Nanobody design against a HicB family antitoxin

The target is a HicB family antitoxin from a type II toxin-antitoxin system of Bdellovibrionota, or possibly one domain of it. The site combines a helix rich in acidic residues with a neighbouring strand and the loop leading into it.

Target sequence: MKYKGFIGKVEYDESGKVFHGEVLGVADTITFQGQSVKELEKAFKDSVDDYLEFCKQEGLEPQKSVSGETRLRMGEERHIKVALISEQEGKSMNEWLIEAIDQKIKQNAG

Starting nanobody: QVQLVESGGGSVQAGGSLRLSCAASGNTSSIKATGWFRQGPGKEREGVASIFFFTGVTYYTDSVKGRFTISQDNAKNTIYLQMNSLKPEDTAMYFCAGLTKFSGGLLSPGEFDYWGRGTQVTVSS

This is the structural model for those sequences.
């Protein structure tokens, strides 16, 4: 689930019969829980809003879950292969990787 | 280290009101949310209400909605539970709890980091 540039990961807690969530990629711990989709969504948004208000009051820049950039450890063999393939296709390595990412995302989209 | 001390408990007739207070001391800047829990005779500790420190957003268990109000006075490091229209089923030991993470929803006791010793509330019919 997504809100204001934050990503929440949800899992079912069978022992408590509740959905428990955690906001990804933020150094501070931001969690949320609920017994229904509505409660869970509200709890997620409320947790993010409280974090943002904390940052505002403390004069801190909020750390969001995603920046659009990430480091990829491809290994030497894959790195060489992608470099050769992208050059053969007349594309930068980044352009080639973005196309591969888009294809994989499309395969998992409903 | 945070210390939480509850006060304001006592005995009251059904339909009456009580106001619980929880005074926080020590490293209170680490607290991101506070809440009230209760434990009745032979029952497990359950969440009653919680409040976010920065936004003031509140959560209540269904059985107290419309009757109980949680609030905070950040200048005094104190939280309150105003309990109106009390019922015999509200009889319990009431605990104040503090949370050091940003966490939404009415949470279980295991999520909270600091606890008071409790104050007894008894509602007679």
């Amino acid at each position: 689930m997504k809100y204001k540039g934050f990503i929440g990961k949800v899992e079912y807690d069978e022992s408590g019969k509740v959905f428990h969530g955690e906001v990804l990629g933020v150094a501070d711990t931001i969690t949320f829980q609920g017994q229904s989709v509505k409660e869970l969504e509200k709890a997620f948004k409320d947790s993010v809003d409280d974090y943002l208000e904390f940052c505002k009051q403390e004069g801190l820049e909020p750390q969001k879950s995603v920046s659009g950039e990430t480091r990829l450890r491809m290994g030497e063999e894959r790195h060489i292969k992608v470099a050769l393939i992208s050059e053969q296709e007349g594309k930068s390595m980044n352009e080639w990787l973005i196309e591969a990412i888009d294809q994989k995302i499309k395969q998992n989209a409903g | 280290q945070v210390q939480l001390v509850e006060s304001g408990g006592g005995s009251v007739q059904a339909g009456g009101s009580l106001r619980l207070s929880c005074a926080a001391s020590g490293n209170t800047s680490s607290i991101k949310a506070t809440g009230w829990f209760r434990q009745g005779p032979g029952k497990e500790r359950e969440g009653v209400a919680s409040i976010f420190f920065f936004t003031g957003v509140t959560y209540y268990t269904d059985s107290v909605k419309g009757r109980f109000t949680i609030s905070q006075d950040n200048a005094k490091n104190t939280i309150y539970l105003q309990m109106n229209s009390l019922k015999p089923e509200d009889t319990a030991m009431y605990f104040c709890a503090g949370l050091t993470k940003f966490s939404g929803g009415l949470l279980s006791p295991g999520e909270f980091d600091y606890w008071g010793r409790g104050t007894q509330v008894t509602v007679s019919s």

Residues are numbered sequentially along each chain, without an antibody numbering scheme. All structures and effects on binding described here are computed predictions, not laboratory measurements.

At the start, the binder's CDR2 loop lies against the target helix around Asp46 and Asp50, while CDR3 pairs with the backbone of target Thr29, Thr31 and Gln33. Each candidate is made from and compared with the template, the best design so far. Changes are always in the binder.

1. Glutamate in place of Val57 and leucine in place of Tyr59 in CDR2, with aspartate in place of Leu106 in CDR3, are predicted to be strongly deleterious. In the template, valine and tyrosine rest against target Asp46, and the tyrosine also hydrogen-bonds to it. The candidate cannot be placed reliably, perhaps because it removes that bond and brings a carboxylate toward an acidic helix.

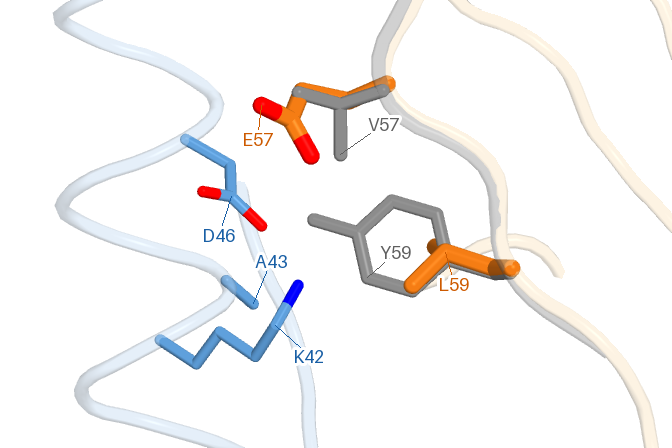
Leucine in place of Tyr59 and glutamate in place of Val57, overlaid on the template's pose near target Lys42, Ala43 and Asp46, with old side chains gray, new ones orange and target residues blue. Each close-up shows one of several predicted models, with close polar atoms joined by dashes; the discussion ignores those that don't recur across predictions.

2. With alanine in place of Val57 and glutamate in place of Ser108 in CDR3, predicted affinity increases. Alanine keeps the contact with target Asp46, and the longer glutamate hydrogen-bonds to target Gln33, which serine only grazed. Binder Thr58 gains a backbone hydrogen bond to target Lys42, although binder Leu106 and Leu107 loosen their hold on Gln33. Either change may be responsible, and both enter the template.

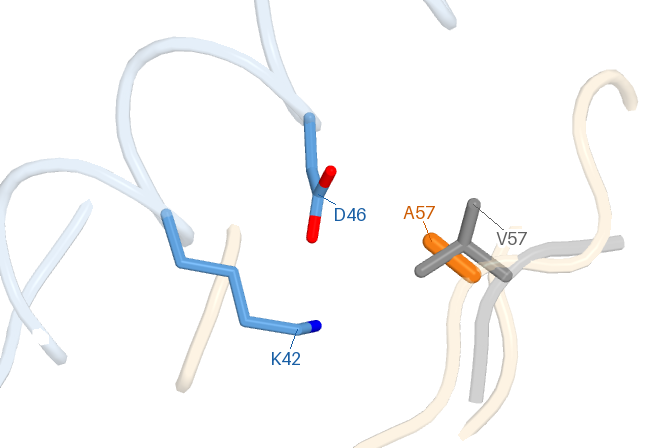
Alanine in place of Val57, beside target Lys42 and Asp46.

3. Alanine in place of Ser103 and serine in place of Leu107, both in CDR3, decrease predicted affinity sharply. Lacking a hydroxyl, alanine gives up the hydrogen bond to target Thr31 and most of the packing there. Position 107 only brushes target Gln33 before and after. The lost bond is a possible cause, but the pair does not isolate it.

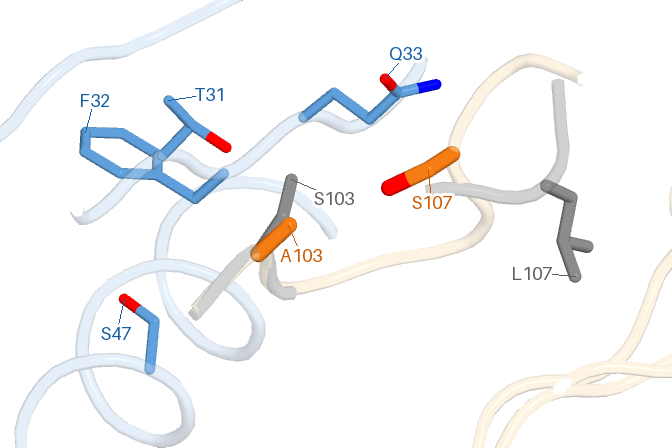
Alanine in place of Ser103 and serine in place of Leu107, near target Thr31, Gln33 and Ser47.

4. Histidine in place of Phe54 in CDR2, together with alanine in place of Ser103, is predicted to be deleterious. Histidine adds a hydrogen bond to target Asp50 but no longer reaches target Gln57. Alanine again forfeits the bond to target Thr31, and binder Phe52 loses its packing against the helix. These losses may outweigh the new bond.

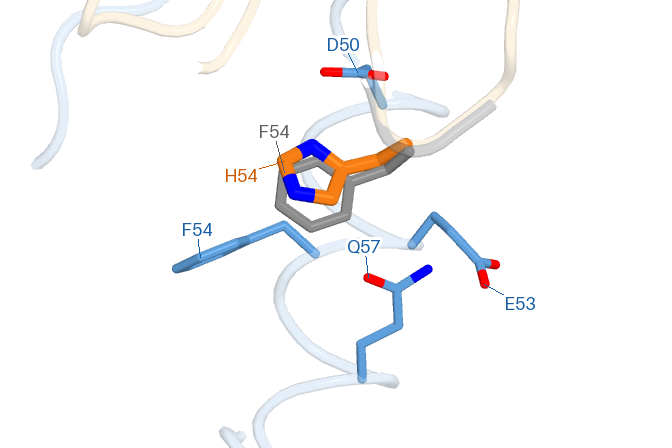
Histidine in place of Phe54, facing target Asp50, Glu53, Phe54 and Gln57.

5. With isoleucine in place of Phe53 and leucine in place of both Phe102 and Ser103, predicted affinity decreases greatly, and no dependable binding arrangement emerges. Phe53 is peripheral in the template, whereas Phe102 in CDR3 nestles among target Ile30, Asp50, Tyr51 and Phe54. Leucine may fill this space between strand and helix less well than a flat ring.

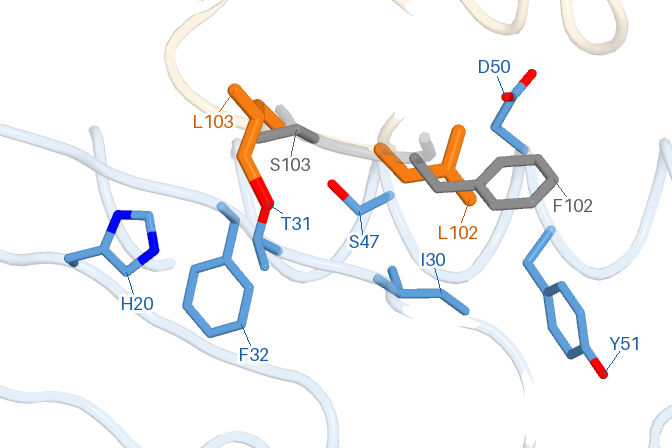
Leucine in place of Phe102 and Ser103, near target Ile30, Thr31, Asp50 and Tyr51.

6. Isoleucine in place of Phe54 and serine in place of Gly104 are predicted to be strongly deleterious. In the template, Phe54 lies along the helix, while the backbone of Gly104 in CDR3 bonds to target Thr31, Gln33 and Ser47. So close an approach may leave little room for a side chain, though the candidate's pose is too uncertain to tell.

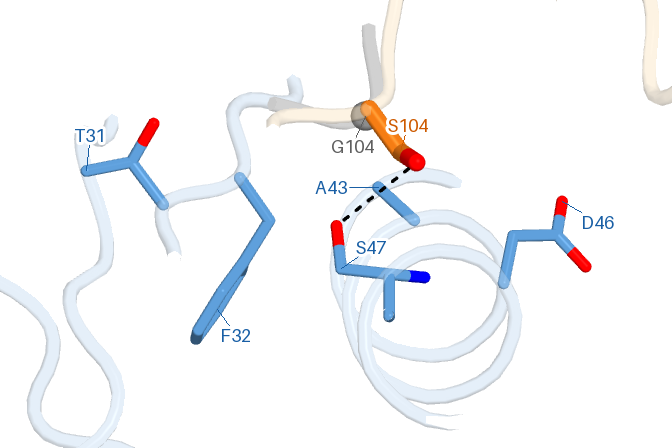
Serine in place of Gly104, near target Thr31, Phe32, Ala43 and Ser47.

7. Tyrosine in place of Phe54, serine in place of Thr55 and alanine in place of Gly104 decrease predicted affinity. Tyrosine preserves the old contacts, and serine keeps the bonds to target Asp50 but loses target Asp49. Alanine retains the strand pairing and presses against target Ala43, Asp46 and Ser47. Binder Phe52 loses its packing on that same stretch, suggesting competition for space.

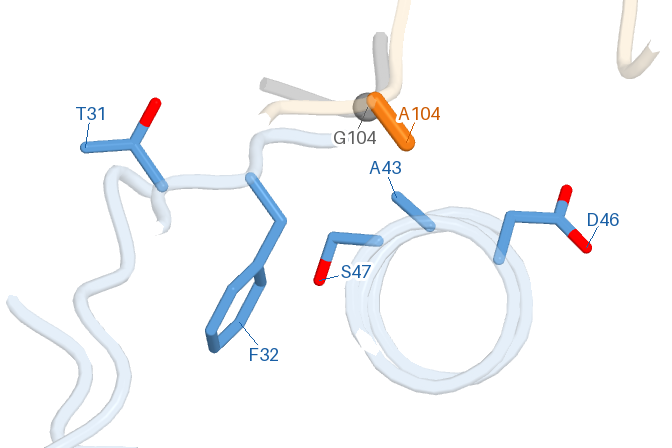
Alanine in place of Gly104, near target Thr31, Ala43, Asp46 and Ser47.

8. Proline in place of Gly56 and glycine in place of Tyr59 are predicted to be highly deleterious. Gly56 has no steady contact to lose, but Tyr59 covers target Ala43 and bonds to target Asp46. Removing the ring while constraining the CDR2 backbone could explain why the model finds no convincing complex.

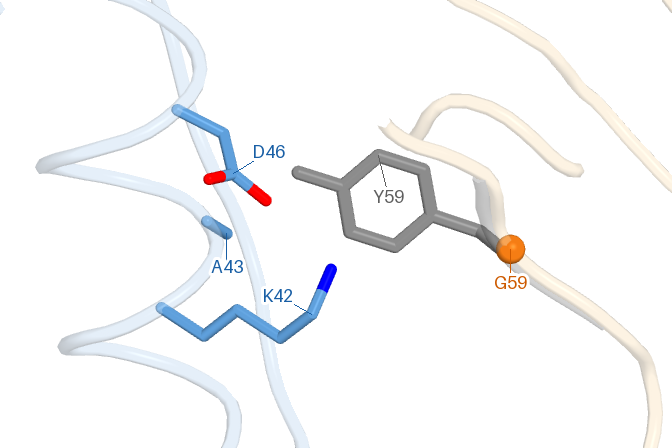
Glycine in place of Tyr59, overlaid on the template's pose beside target Lys42, Ala43 and Asp46.

9. Histidine in place of Phe54, alanine in place of Ser103 and serine in place of Leu107 are predicted to be beneficial, and all three join the template. Histidine, a ring that can donate a hydrogen bond, again engages target Asp50. This time binder Phe52 stays packed, and binder Thr55 gains contact with target Glu53. Only histidine separates this design from candidate 3, and only Ser107 from candidate 4, so each helps when the other two changes are present. The faint contact of Ser107 with target Gln33 does not explain its contribution.

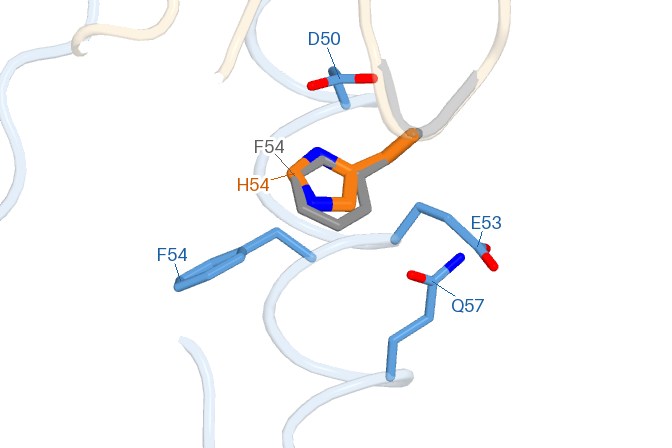
Histidine in place of Phe54, beside target Asp50, Glu53, Phe54 and Gln57.

10. With glycine in place of Ala33 in CDR1 and serine in place of Phe53 in CDR2, predicted affinity increases, and this candidate becomes the template. Before and after, binder position 33 has no steady target contact and position 53 only skims target Asp50. The contacts leave the gain unexplained.

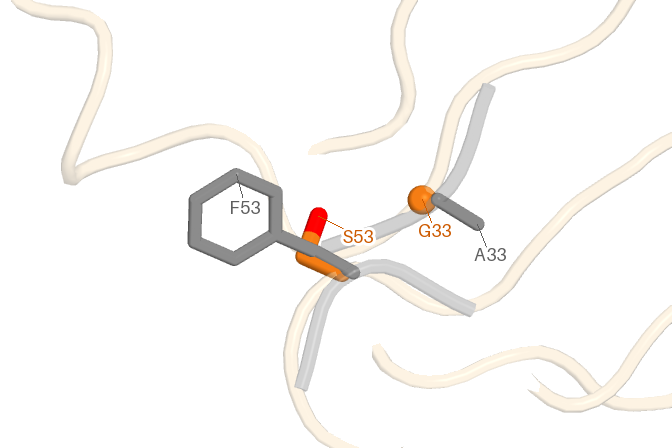
Serine in place of Phe53 and glycine in place of Ala33, with no target residue near enough to draw.

11. Histidine in place of Tyr59, serine in place of Ala103 and glutamate in place of Gly104 cause a large decrease in predicted affinity. The binder has no well-defined position on the target. Glutamate probably crowds the spot where glycine pairs with the strand and adds charge near target Asp46, while histidine may not reproduce tyrosine's bond to that aspartate.

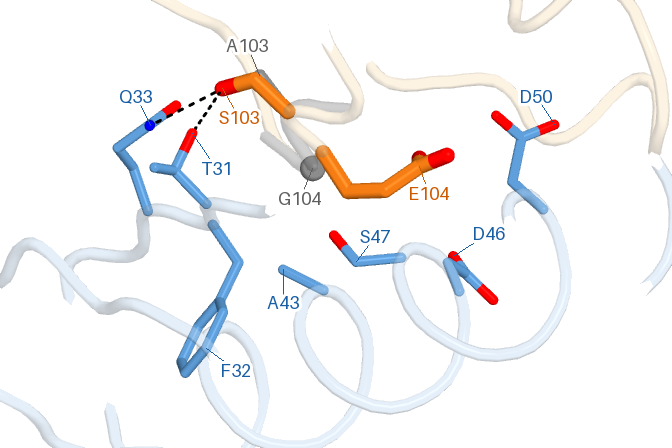
Glutamate in place of Gly104 and serine in place of Ala103, near target Thr31, Gln33, Asp46 and Ser47.

12. Lysine in place of Gly56 and proline in place of Ala57 are predicted to be deleterious. Despite its complementary charge, lysine scarcely reaches target Asp50, and proline keeps alanine's contact with target Asp46. Binder Phe52, however, loses its helix packing, possibly because the changes reshape CDR2.

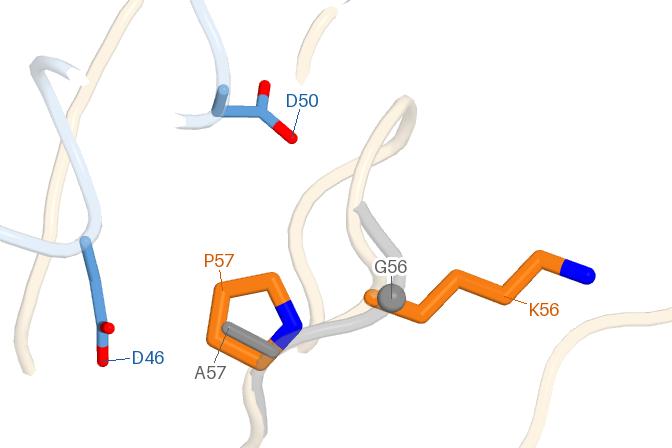
Proline in place of Ala57 and lysine in place of Gly56, near target Asp46 and Asp50.

13. With phenylalanine in place of His54 and serine in place of Gly104, predicted affinity decreases steeply. Phenylalanine cannot make histidine's side-chain bond to target Asp50. Serine bonds to the backbone of target Ala43, but the pairing with target Gln33 disappears. A new hydrogen bond need not repay the ones lost.

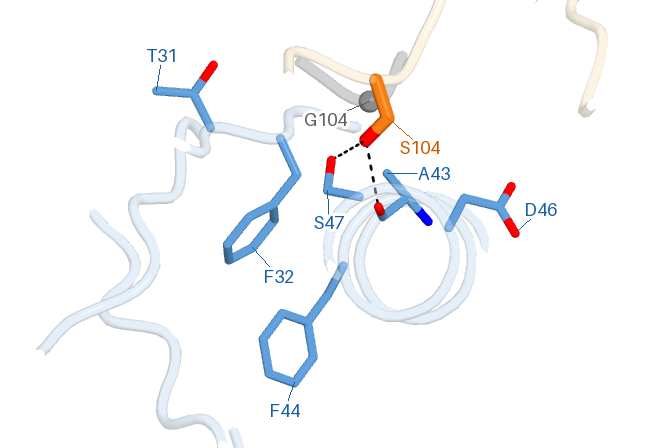
Serine in place of Gly104, near target Thr31, Ala43, Phe44 and Ser47.

14. Arginine in place of Phe52 and tryptophan in place of Ser107 are predicted to be strongly deleterious. The phenyl ring spans target Asp46, Ser47 and Asp50, whereas arginine contacts only Asp50. Tryptophan finds no steady partner, and binder Gly104 loses its bond to target Ser47. Shape may matter more than opposite charge on this part of the helix.

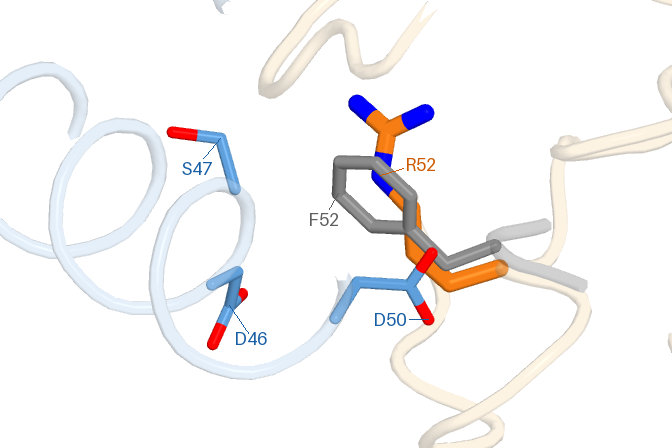
Arginine in place of Phe52, facing target Asp46, Ser47 and Asp50.

15. Isoleucine in place of Thr55, aspartate in place of Tyr59 and leucine in place of Phe102 greatly decrease predicted affinity and leave the pose unresolved. Each is a plausible cause. Isoleucine lacks the hydroxyl that bonds to target Asp50, aspartate brings like charge toward target Asp46, and leucine removes the ring between strand and helix.

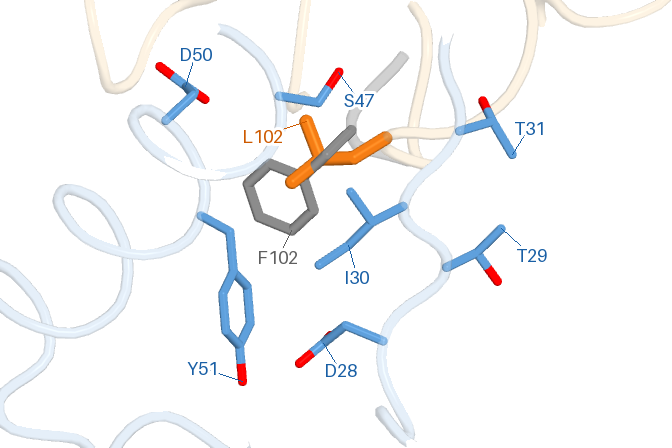
Leucine in place of Phe102, overlaid on the template's pose near target Asp28, Ile30, Asp50 and Tyr51.

16. Tyrosine in place of both Ser53 and Thr55 is predicted to be deleterious. Position 53 remains peripheral. Tyr55 reaches target Asp46 but gives up threonine's side-chain bond to target Asp50 and its contact with target Glu53. Binder Phe52 loses its packing, perhaps displaced by the new ring, and binder Glu108 comes near the like charge of target Asp13.

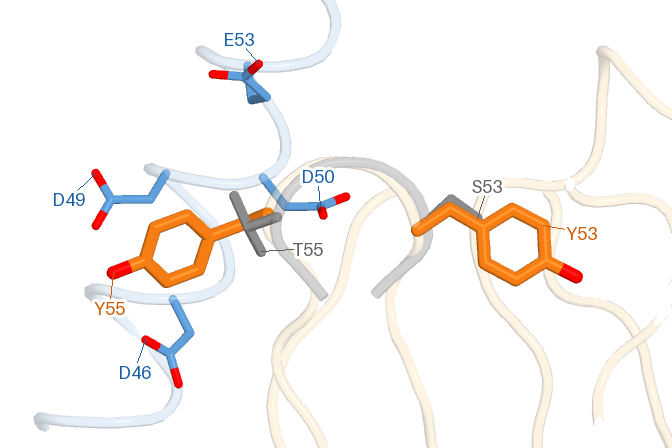
Tyrosine in place of Thr55 and Ser53, near target Asp46, Asp49, Asp50 and Glu53.

17. With tryptophan in place of Phe102 and threonine in place of Leu106, predicted affinity decreases. Tryptophan keeps phenylalanine's contacts and adds hydrogen bonds to target Thr31 and Asp50. Position 106, however, loses its backbone bond to target Gln33, and binder Lys32 leaves target Phe54. The cost cannot be assigned to either change alone.

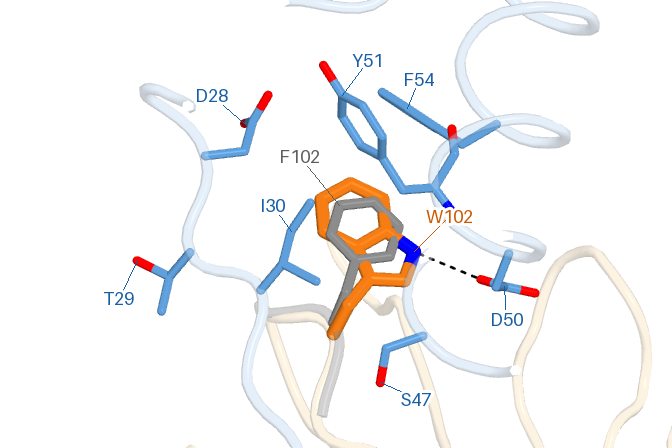
Tryptophan in place of Phe102, among target Ile30, Asp50, Tyr51 and Phe54.

18. Phenylalanine in place of both Ser53 and His54, with serine in place of Ala103, is predicted to be strongly deleterious. Ser103 recovers its bond to target Thr31, but histidine's bond to target Asp50 goes, as does that of binder Thr58 to target Lys42. This suggests that the CDR2 arrangement matters more here than the serine hydroxyl.

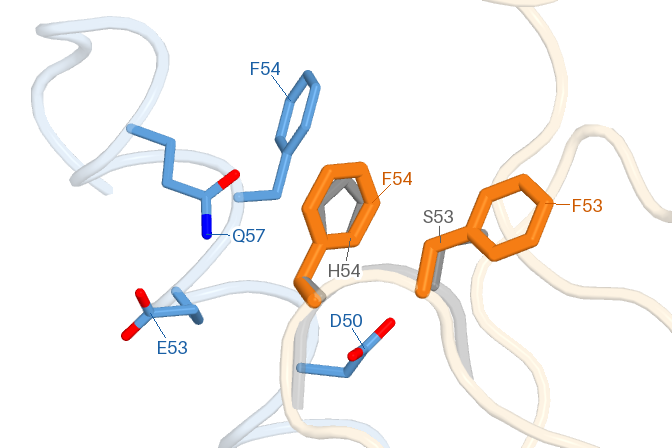
Phenylalanine in place of His54 and Ser53, near target Asp50, Glu53, Phe54 and Gln57.

19. Tyrosine in place of His54 and serine in place of Gly104 decrease predicted affinity sharply. The old residues bond to target Asp50 and the target strand respectively, and the new ones cannot be located with confidence. Crowding at position 104 is again a reasonable inference.

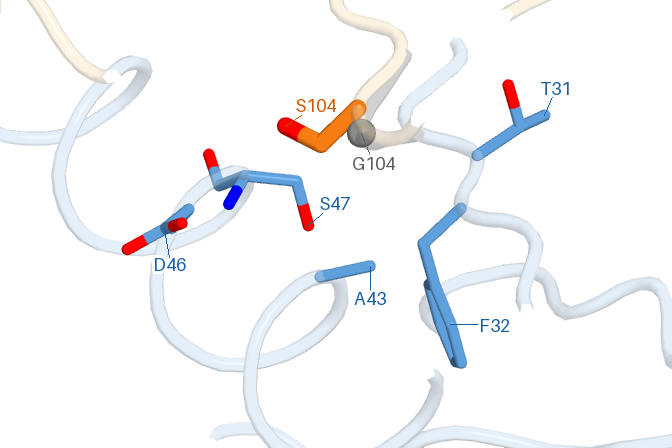
Serine in place of Gly104, beside target Thr31, Phe32, Asp46 and Ser47.

Candidate 10 is the best design overall, with predicted affinity far above that of the start. It carries Gly33, Ser53, His54, Ala57, Ala103, Ser107 and Glu108.

Final nanobody: QVQLVESGGGSVQAGGSLRLSCAASGNTSSIKGTGWFRQGPGKEREGVASIFSHTGATYYTDSVKGRFTISQDNAKNTIYLQMNSLKPEDTAMYFCAGLTKFAGGLSEPGEFDYWGRGTQVTVSS

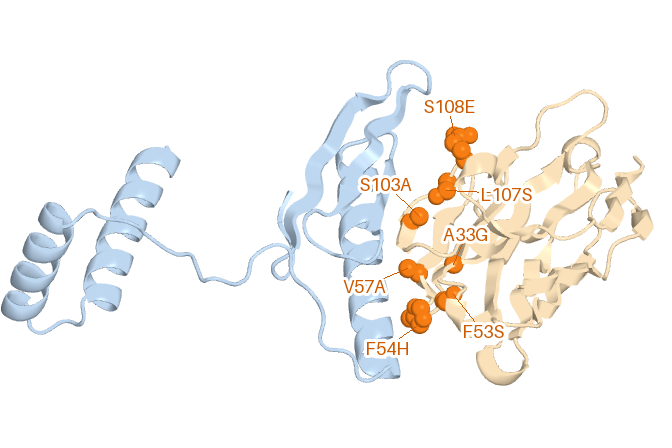
The final complex, with the target pale blue, the binder pale orange and side chains that differ from the start as orange spheres.

The predictions favor a binder that holds both strand and helix, although the grouping of changes makes each preference an inference. In CDR3, they favor phenylalanine at 102 to bridge the two and glycine at 104 for close backbone pairing, supported by the backbone bond from Leu106 to target Gln33. Every candidate with a side chain at 104 has lower predicted affinity than its template.

In CDR2, they favor a phenyl ring at 52 against the helix, small residues at 53, 56 and 57, and hydrogen-bond donors facing the acids: His54 and Thr55 for target Asp50, and Tyr59 for target Asp46. They disfavor carboxylates facing that helix, proline at 56 or 57, leucine at 102 and changes that dislodge Phe52. The positive charges tried bring no evident benefit, so the modelled preference is for close fit and well-placed hydrogen bonds.